# Side-chain swaps in an antibody Fv directed at a plasmid stabilization protein

The target is a plasmid stabilization protein from an unclassified member of the Elusimicrobiota, and the sequence used here may represent one domain of it. The site combines a largely hydrophobic surface on its strands with neighbouring loops and charged helical residues. All structures and binding effects described here are inferred by computation rather than observed.

Target sequence: MPSRGLFFSPRSRRDLKALSRRDQEAILSDIESLASGAGLPAPPKVRKLKNVPNLHRLRTGDYRTIFRLTPGGIFILRVVPRKEFERALSRLWT

Starting Fv: VH: DVHLQESGPGLVKPSQSLSLTCYVTGYSITSAAPWTWIRQFPGNKLEWMGYIFFDGYTEYNPSLKNRISITRDTSKNQFFLKLNSVTAEDTASYYCAALVFTSRGNIYYWGQGTTLTVSS VL: QIVLTQSPAIMSASPGEKVTLTCSASSTILKSFLYWYQQKPGSSPKLWIYSASNLASGVPARFSGSGSGTSYSLTISSLEAEDGASYFCHQSFDYPATFGGGTKLEIK

Binder residues are labelled heavy or light and are numbered sequentially along each chain. In the starting model, the heavy chain covers target F7, P10 and F75, and heavy E59 forms a salt bridge with target R13. The light chain lies against a patch that includes target L6, F8 and L28. Each trial is made on, and compared with, the best design so far, called the template.

## Heavy CDR-H2 and the CDR1 loops

Trial 1 swaps F to A at heavy position 53, in CDR-H2. In this variant, predicted recognition of the target is poorer. Heavy F53 rests against target P10, whereas the alanine variant cannot be placed reliably on the target. A methyl group is probably too small to supply the hydrophobic surface needed here, and the swap is dropped.

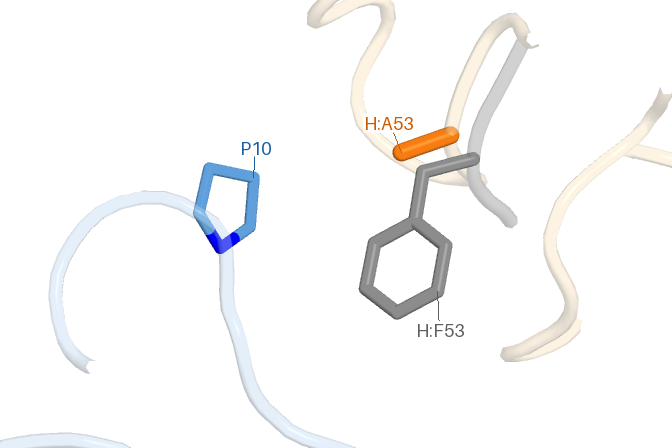
Heavy F to A at position 53 beside target P10, with the old side chain in gray, the new one in orange and the target residue in blue. Only one of the repeated predictions is pictured each time, with dashes for its possible hydrogen bonds; the text goes by what most predictions agree on, which may be fewer bonds.

Trial 2 swaps K to S at light position 31, in CDR-L1. Given this swap, binding is expected to be essentially unaltered. The lysine only grazes target E32, and the serine makes no persistent contact. The opposite charges therefore seem to contribute little, despite their proximity. The template keeps its lysine.

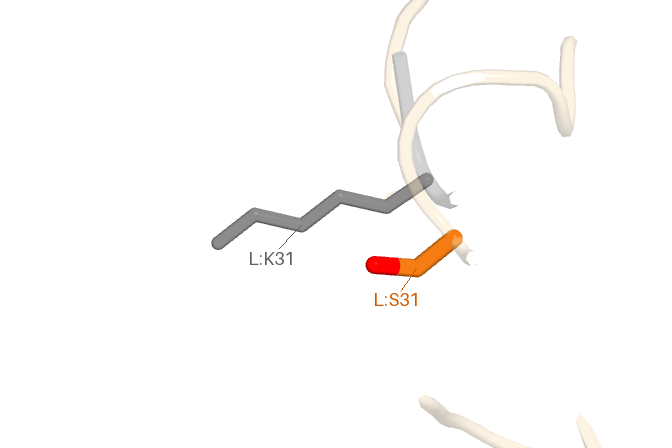
Light K to S at position 31, with the old binder laid onto the new pose and no target residue near enough to draw.

Trial 3 swaps A to V at heavy position 33, in CDR-H1. The modelled bond with the target is about as strong as in the template. Neither side chain engages the target steadily, and the loss of a contact between heavy F101 and target G5 carries no evident cost. The extra bulk appears tolerated, but it is not carried forward.

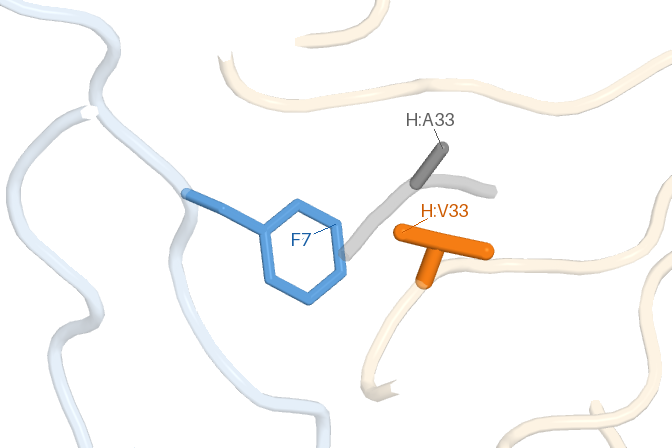
Heavy A to V at position 33, shown with target F7.

## The tip of heavy CDR-H3

Trial 4 swaps S to P at heavy position 103. In the proline variant, predicted recognition is better. The serine brushes target P2, while the proline lies lightly against target S3, R4, P71 and G72, all in loops. Such marginal contacts hardly explain the gain. Proline restricts backbone rotation, so it may favor a CDR-H3 shape that fits this edge of the site. The variant becomes the template.

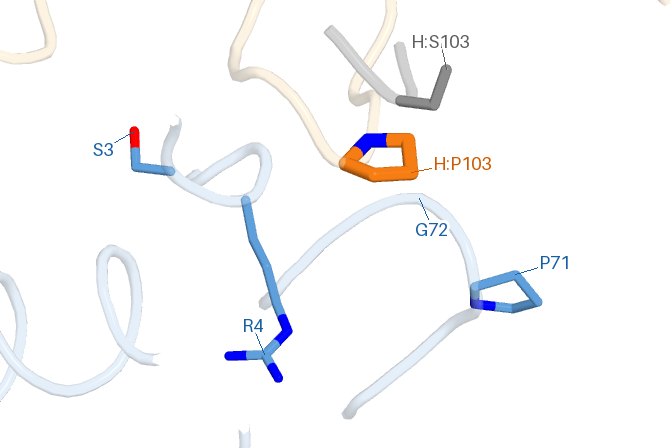
Heavy S to P at position 103, shown with target S3, R4, P71 and G72.

## Heavy CDR-H2 against target F7, P10 and R13

Trial 5 swaps Y to W at heavy position 51. With tryptophan here, binding is expected to be greatly diminished. Heavy Y51, which hydrogen-bonds to target R13 in the starting model, makes only glancing contact with target F7, P10 and R13 in the template. The variant has no dependable binding geometry. The larger ring may not fit, and it also lacks the tyrosine hydroxyl. The tyrosine stays.

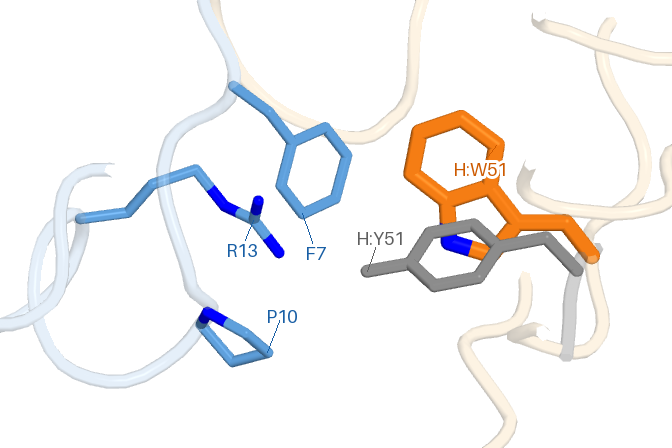
Heavy Y to W at position 51, shown with target F7, P10 and R13.

Trial 6 swaps F to D at heavy position 53. The computed bond with the target is far weaker than in the template. Heavy F53 now lies against target F7, and with aspartate the position of the Fv becomes uncertain. Burying a carboxylate against nonpolar residues costs it its hydration with little in return. Together with the alanine result, this suggests a need for hydrophobic bulk, and the swap is discarded.

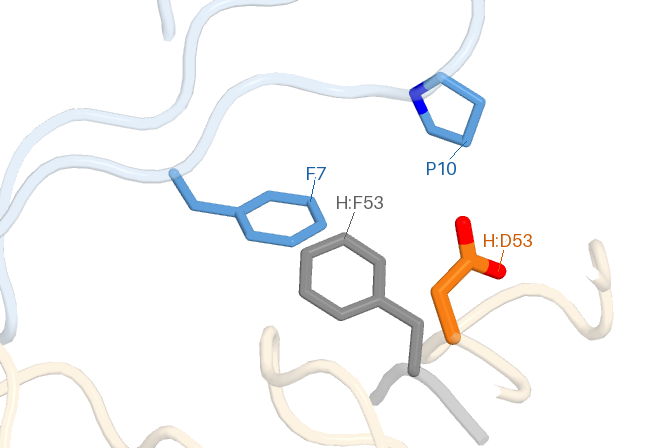
Heavy F to D at position 53, shown with target F7 and P10.

Trial 7 swaps Y to G at heavy position 51. Predicted recognition in this variant is much poorer. Glycine removes the side chain that borders target F7, P10 and R13, and no well-defined complex emerges. Since both enlargement and removal are costly, tyrosine may fill a closely sized space or support the surrounding loops, a role that its faint contacts would understate. The template is unchanged.

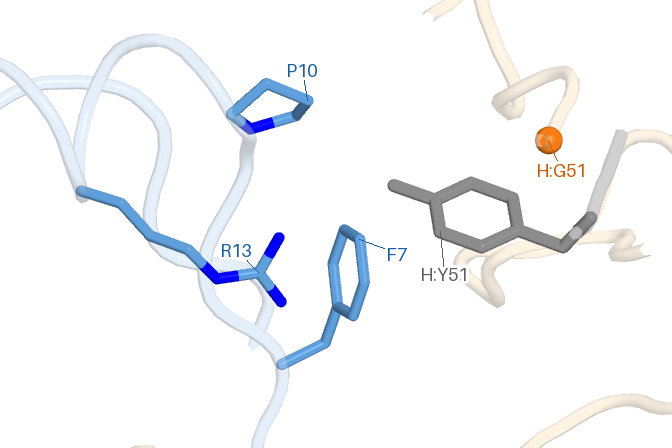
Heavy Y to G at position 51, shown with target F7, P10 and R13.

## The light chain and heavy CDR-H3

Trial 8 swaps S to R at light position 51, in CDR-L2. Given the arginine, the model expects diminished binding. The serine has no lasting contact with the target, while the arginine just reaches target S3. Meanwhile, the backbone hydrogen bond between heavy R104 and target S3 disappears. The long, charged side chain may disturb that neighbouring interaction, and it is not retained.

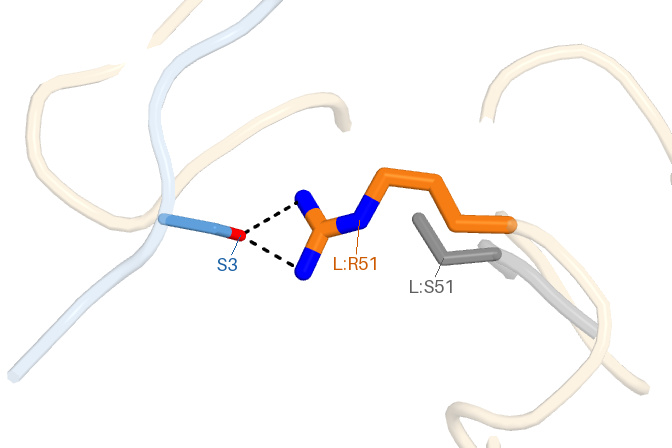
Light S to R at position 51, shown with target S3.

Trial 9 combines N to R at heavy position 106, in CDR-H3, with S to L at light position 32, in CDR-L1. The modelled association is far weaker than in the template. Heavy N106 sits against target G5 and hydrogen-bonds to the backbone of target L6, while light S32 hydrogen-bonds to target E32. The double variant cannot be positioned with confidence. Arginine may be too long to reproduce the asparagine geometry, and a leucine side chain cannot form hydrogen bonds. Either swap could be responsible, and neither is kept.

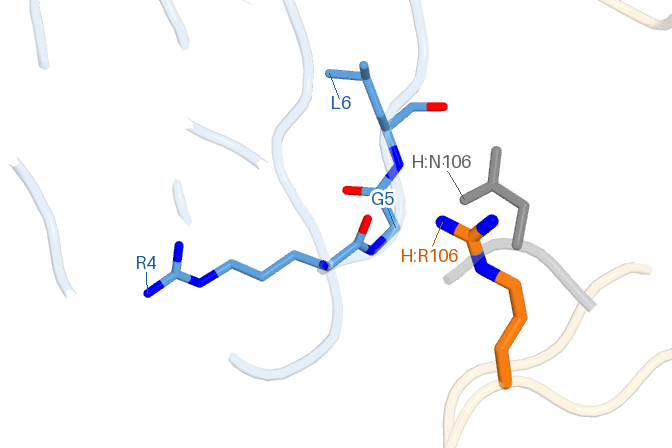
Heavy N to R at position 106, with the variant laid onto the earlier design's pose beside target R4, G5 and L6.

Trial 10 swaps Y to I at light position 95, in CDR-L3. In this variant, recognition is predicted to be much poorer. Light Y95 lies against target R13, whereas the isoleucine variant finds no reliable placement. A flat aromatic ring can interact favorably with an arginine side chain, and a branched aliphatic group is probably a poor substitute. The template keeps the tyrosine.

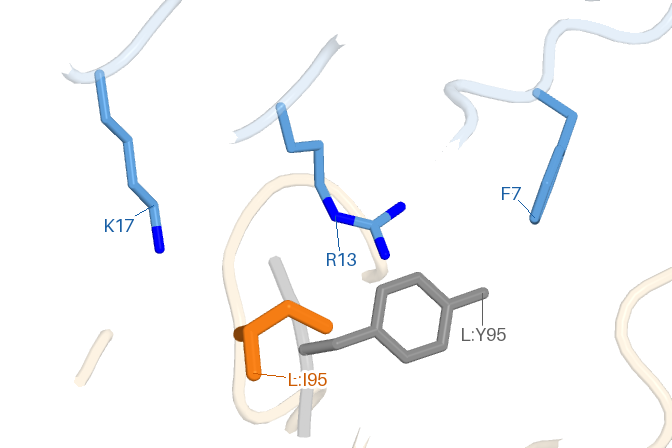
Light Y to I at position 95, shown with target F7, R13 and K17.

Trial 11 combines F to P at heavy position 101, in CDR-H3, with F to W at light position 93, in CDR-L3. Given the pair, binding is expected to be diminished. Heavy F101 contacts target F7 and F75, and the proline keeps target F75 but exchanges F7 for G5. Light position 93 meets target L28 with either ring. Lost packing against target F7 is a plausible cause, although backbone strain or the larger tryptophan could also contribute. Both swaps are dropped.

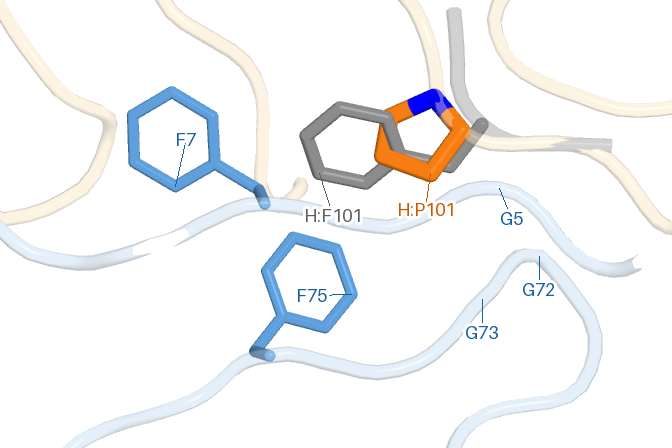
Heavy F to P at position 101, shown with target G5, F7, G72, G73 and F75.

Trial 12 combines T to S at heavy position 102, in CDR-H3, with F to Y at light position 33, in CDR-L1. The predicted bond with the target is far weaker than in the template. The backbone of heavy T102 hydrogen-bonds to those of target G5 and G72, and light F33 nestles against target L6 and F8. The variant yields no trustworthy arrangement. Serine may loosen the extended backbone that threonine favors, or the tyrosine hydroxyl may be buried without a partner. The trial cannot separate these explanations, and the template stands.

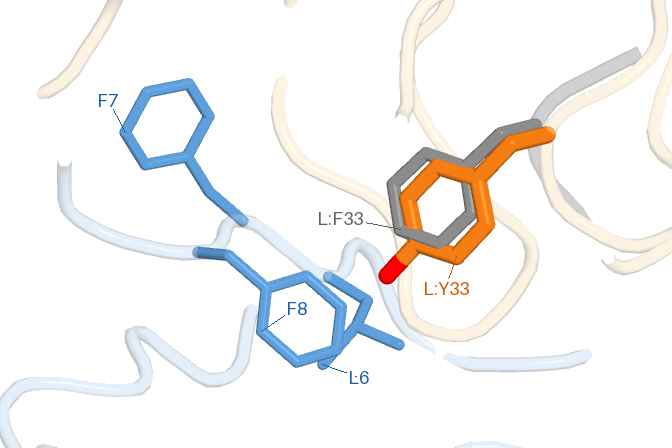
Light F to Y at position 33, with the variant laid onto the earlier design's pose beside target L6, F7 and F8.

Trial 13 swaps N to L at heavy position 106. Computed recognition in the leucine variant is much poorer. The asparagine's contact with target G5 and its hydrogen bond to target L6 give way to no stable contact at all. Backbone hydrogen bonds from heavy T102 to target G5 and from heavy R104 to target S3 are lost as well. Because leucine is similar in size, the short polar amide appears to be what holds CDR-H3 against the target strand, which is also consistent with trial 9. The asparagine stays.

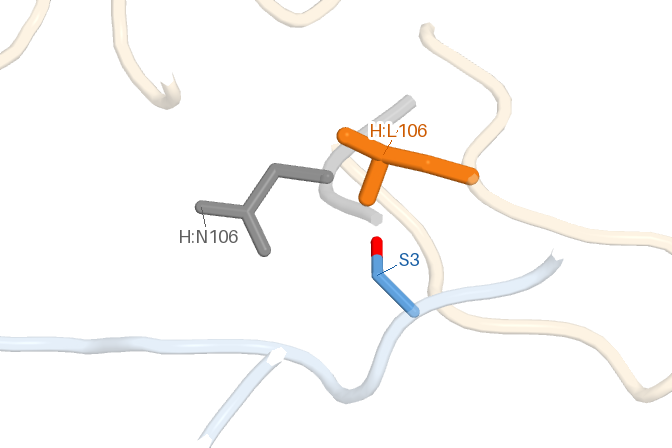
Heavy N to L at position 106, with the old binder laid onto the new pose beside target S3.

Trial 14 swaps Y to R at light position 95. Given this swap, the model expects greatly diminished binding. The ring that lies against target R13 is replaced by a like charge, and the complex is no longer well defined. Repulsion may contribute, but uncharged isoleucine also fares badly, so loss of the tyrosine ring is the simpler shared explanation. The swap is discarded.

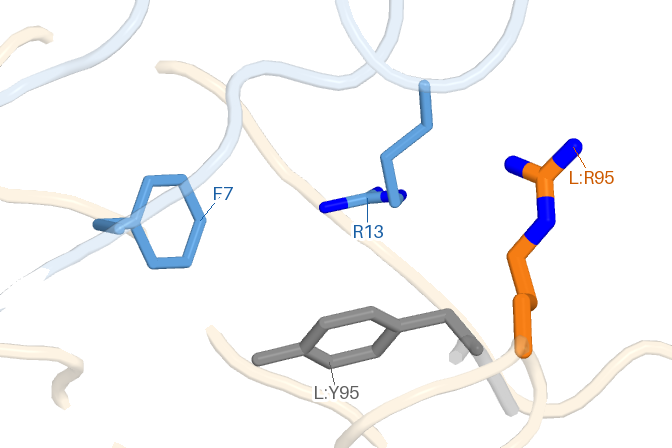
Light Y to R at position 95, with the variant laid onto the earlier design's pose beside target F7 and R13.

## Heavy-chain side chains around target F7

Trial 15 swaps F to L at both heavy position 53 and heavy position 101. The modelled bond with the target is stronger than in the template. Heavy L53 keeps the contact with target F7 and adds target P10. Heavy L101 keeps target F7, gives up target F75 and settles against target G5, L6 and G73. Elsewhere, heavy Y51 closes onto target F7, while heavy R104 loses its backbone hydrogen bond to target S3. The smaller, branched side chains may let the loops fit more closely around target F7, although this trial cannot divide the credit. Both swaps enter the template.

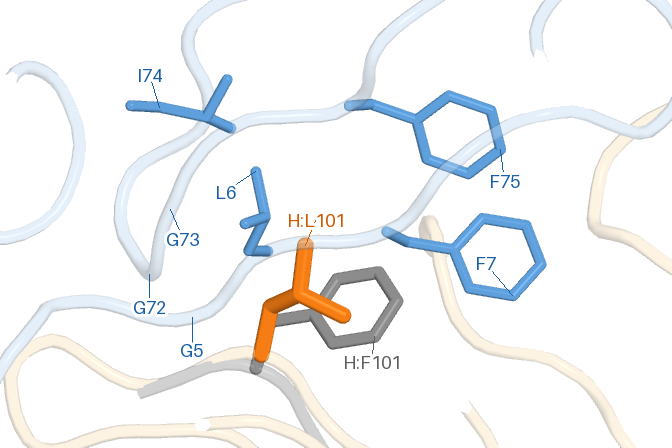
Heavy F to L at position 101, shown with target G5, L6, F7 and G72 to F75.

Trial 16 swaps L back to F at heavy position 101, leaving heavy L53 in place. In this variant, predicted recognition is much poorer. The phenylalanine again contacts target F7 and F75 but loses the leucine's contacts with target G5, L6 and G73. Heavy L101 therefore matters, at least alongside heavy L53, possibly because it fits closer to the backbone exposed at the target glycines. Whether heavy L53 offers a benefit of its own remains unresolved. The template keeps both leucines.

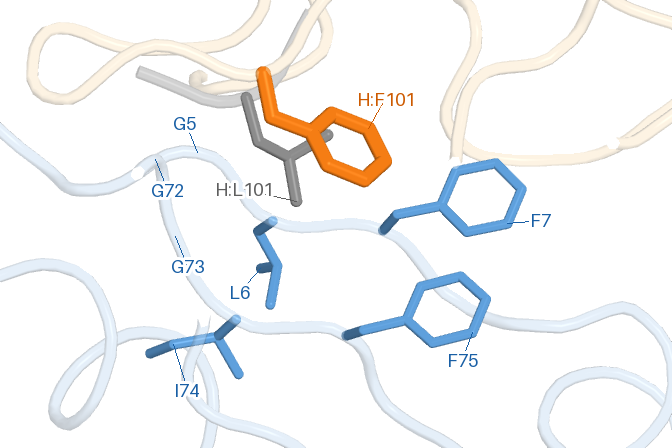
Heavy L to F at position 101, shown with target G5, L6, F7 and G72 to F75.

## The whole interface

The best design is that of trial 15, which carries F to L at heavy positions 53 and 101 and S to P at heavy position 103, with an unchanged light chain. Its predicted binding is far better than that of the starting Fv, and its interface is modelled with moderate confidence.

Final Fv: VH: DVHLQESGPGLVKPSQSLSLTCYVTGYSITSAAPWTWIRQFPGNKLEWMGYILFDGYTEYNPSLKNRISITRDTSKNQFFLKLNSVTAEDTASYYCAALVLTPRGNIYYWGQGTTLTVSS VL: QIVLTQSPAIMSASPGEKVTLTCSASSTILKSFLYWYQQKPGSSPKLWIYSASNLASGVPARFSGSGSGTSYSLTISSLEAEDGASYFCHQSFDYPATFGGGTKLEIK

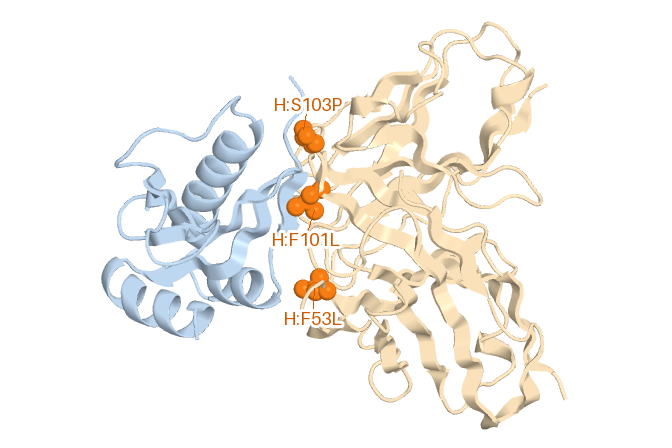
The final complex, with the target in pale blue, the binder in pale orange and the side chains that differ from the start as orange spheres.

The predictions favor a closely fitted hydrophobic surround for target F7. This means leucine at heavy position 101, a substantial nonpolar side chain at heavy position 53, and tyrosine at heavy position 51 and light position 95. In the final model, both tyrosines also engage target R13. Salt bridges from heavy E59 to target R13 and from light D94 to target K17 flank this region, although no trial tests them.

The predictions also favor a CDR-H3 that hydrogen-bonds to the target backbone, with asparagine at heavy position 106 and proline at heavy position 103. Heavy T102 takes part in this pairing, while light F33 and F93 cover the patch formed by target L6, F8 and L28. These three residues are varied only in double swaps, so the case for keeping each is less direct.

The changes to avoid, on these predictions, are a very small or acidic residue at heavy position 53, glycine or tryptophan at heavy position 51, and phenylalanine at heavy position 101 alongside heavy L53. Arginine at light position 51, loss of the ring at light position 95 and loss of the amide at heavy position 106 are likewise disfavored. Overall, this target appears to reward matched shape and backbone hydrogen bonding more than added bulk or charge.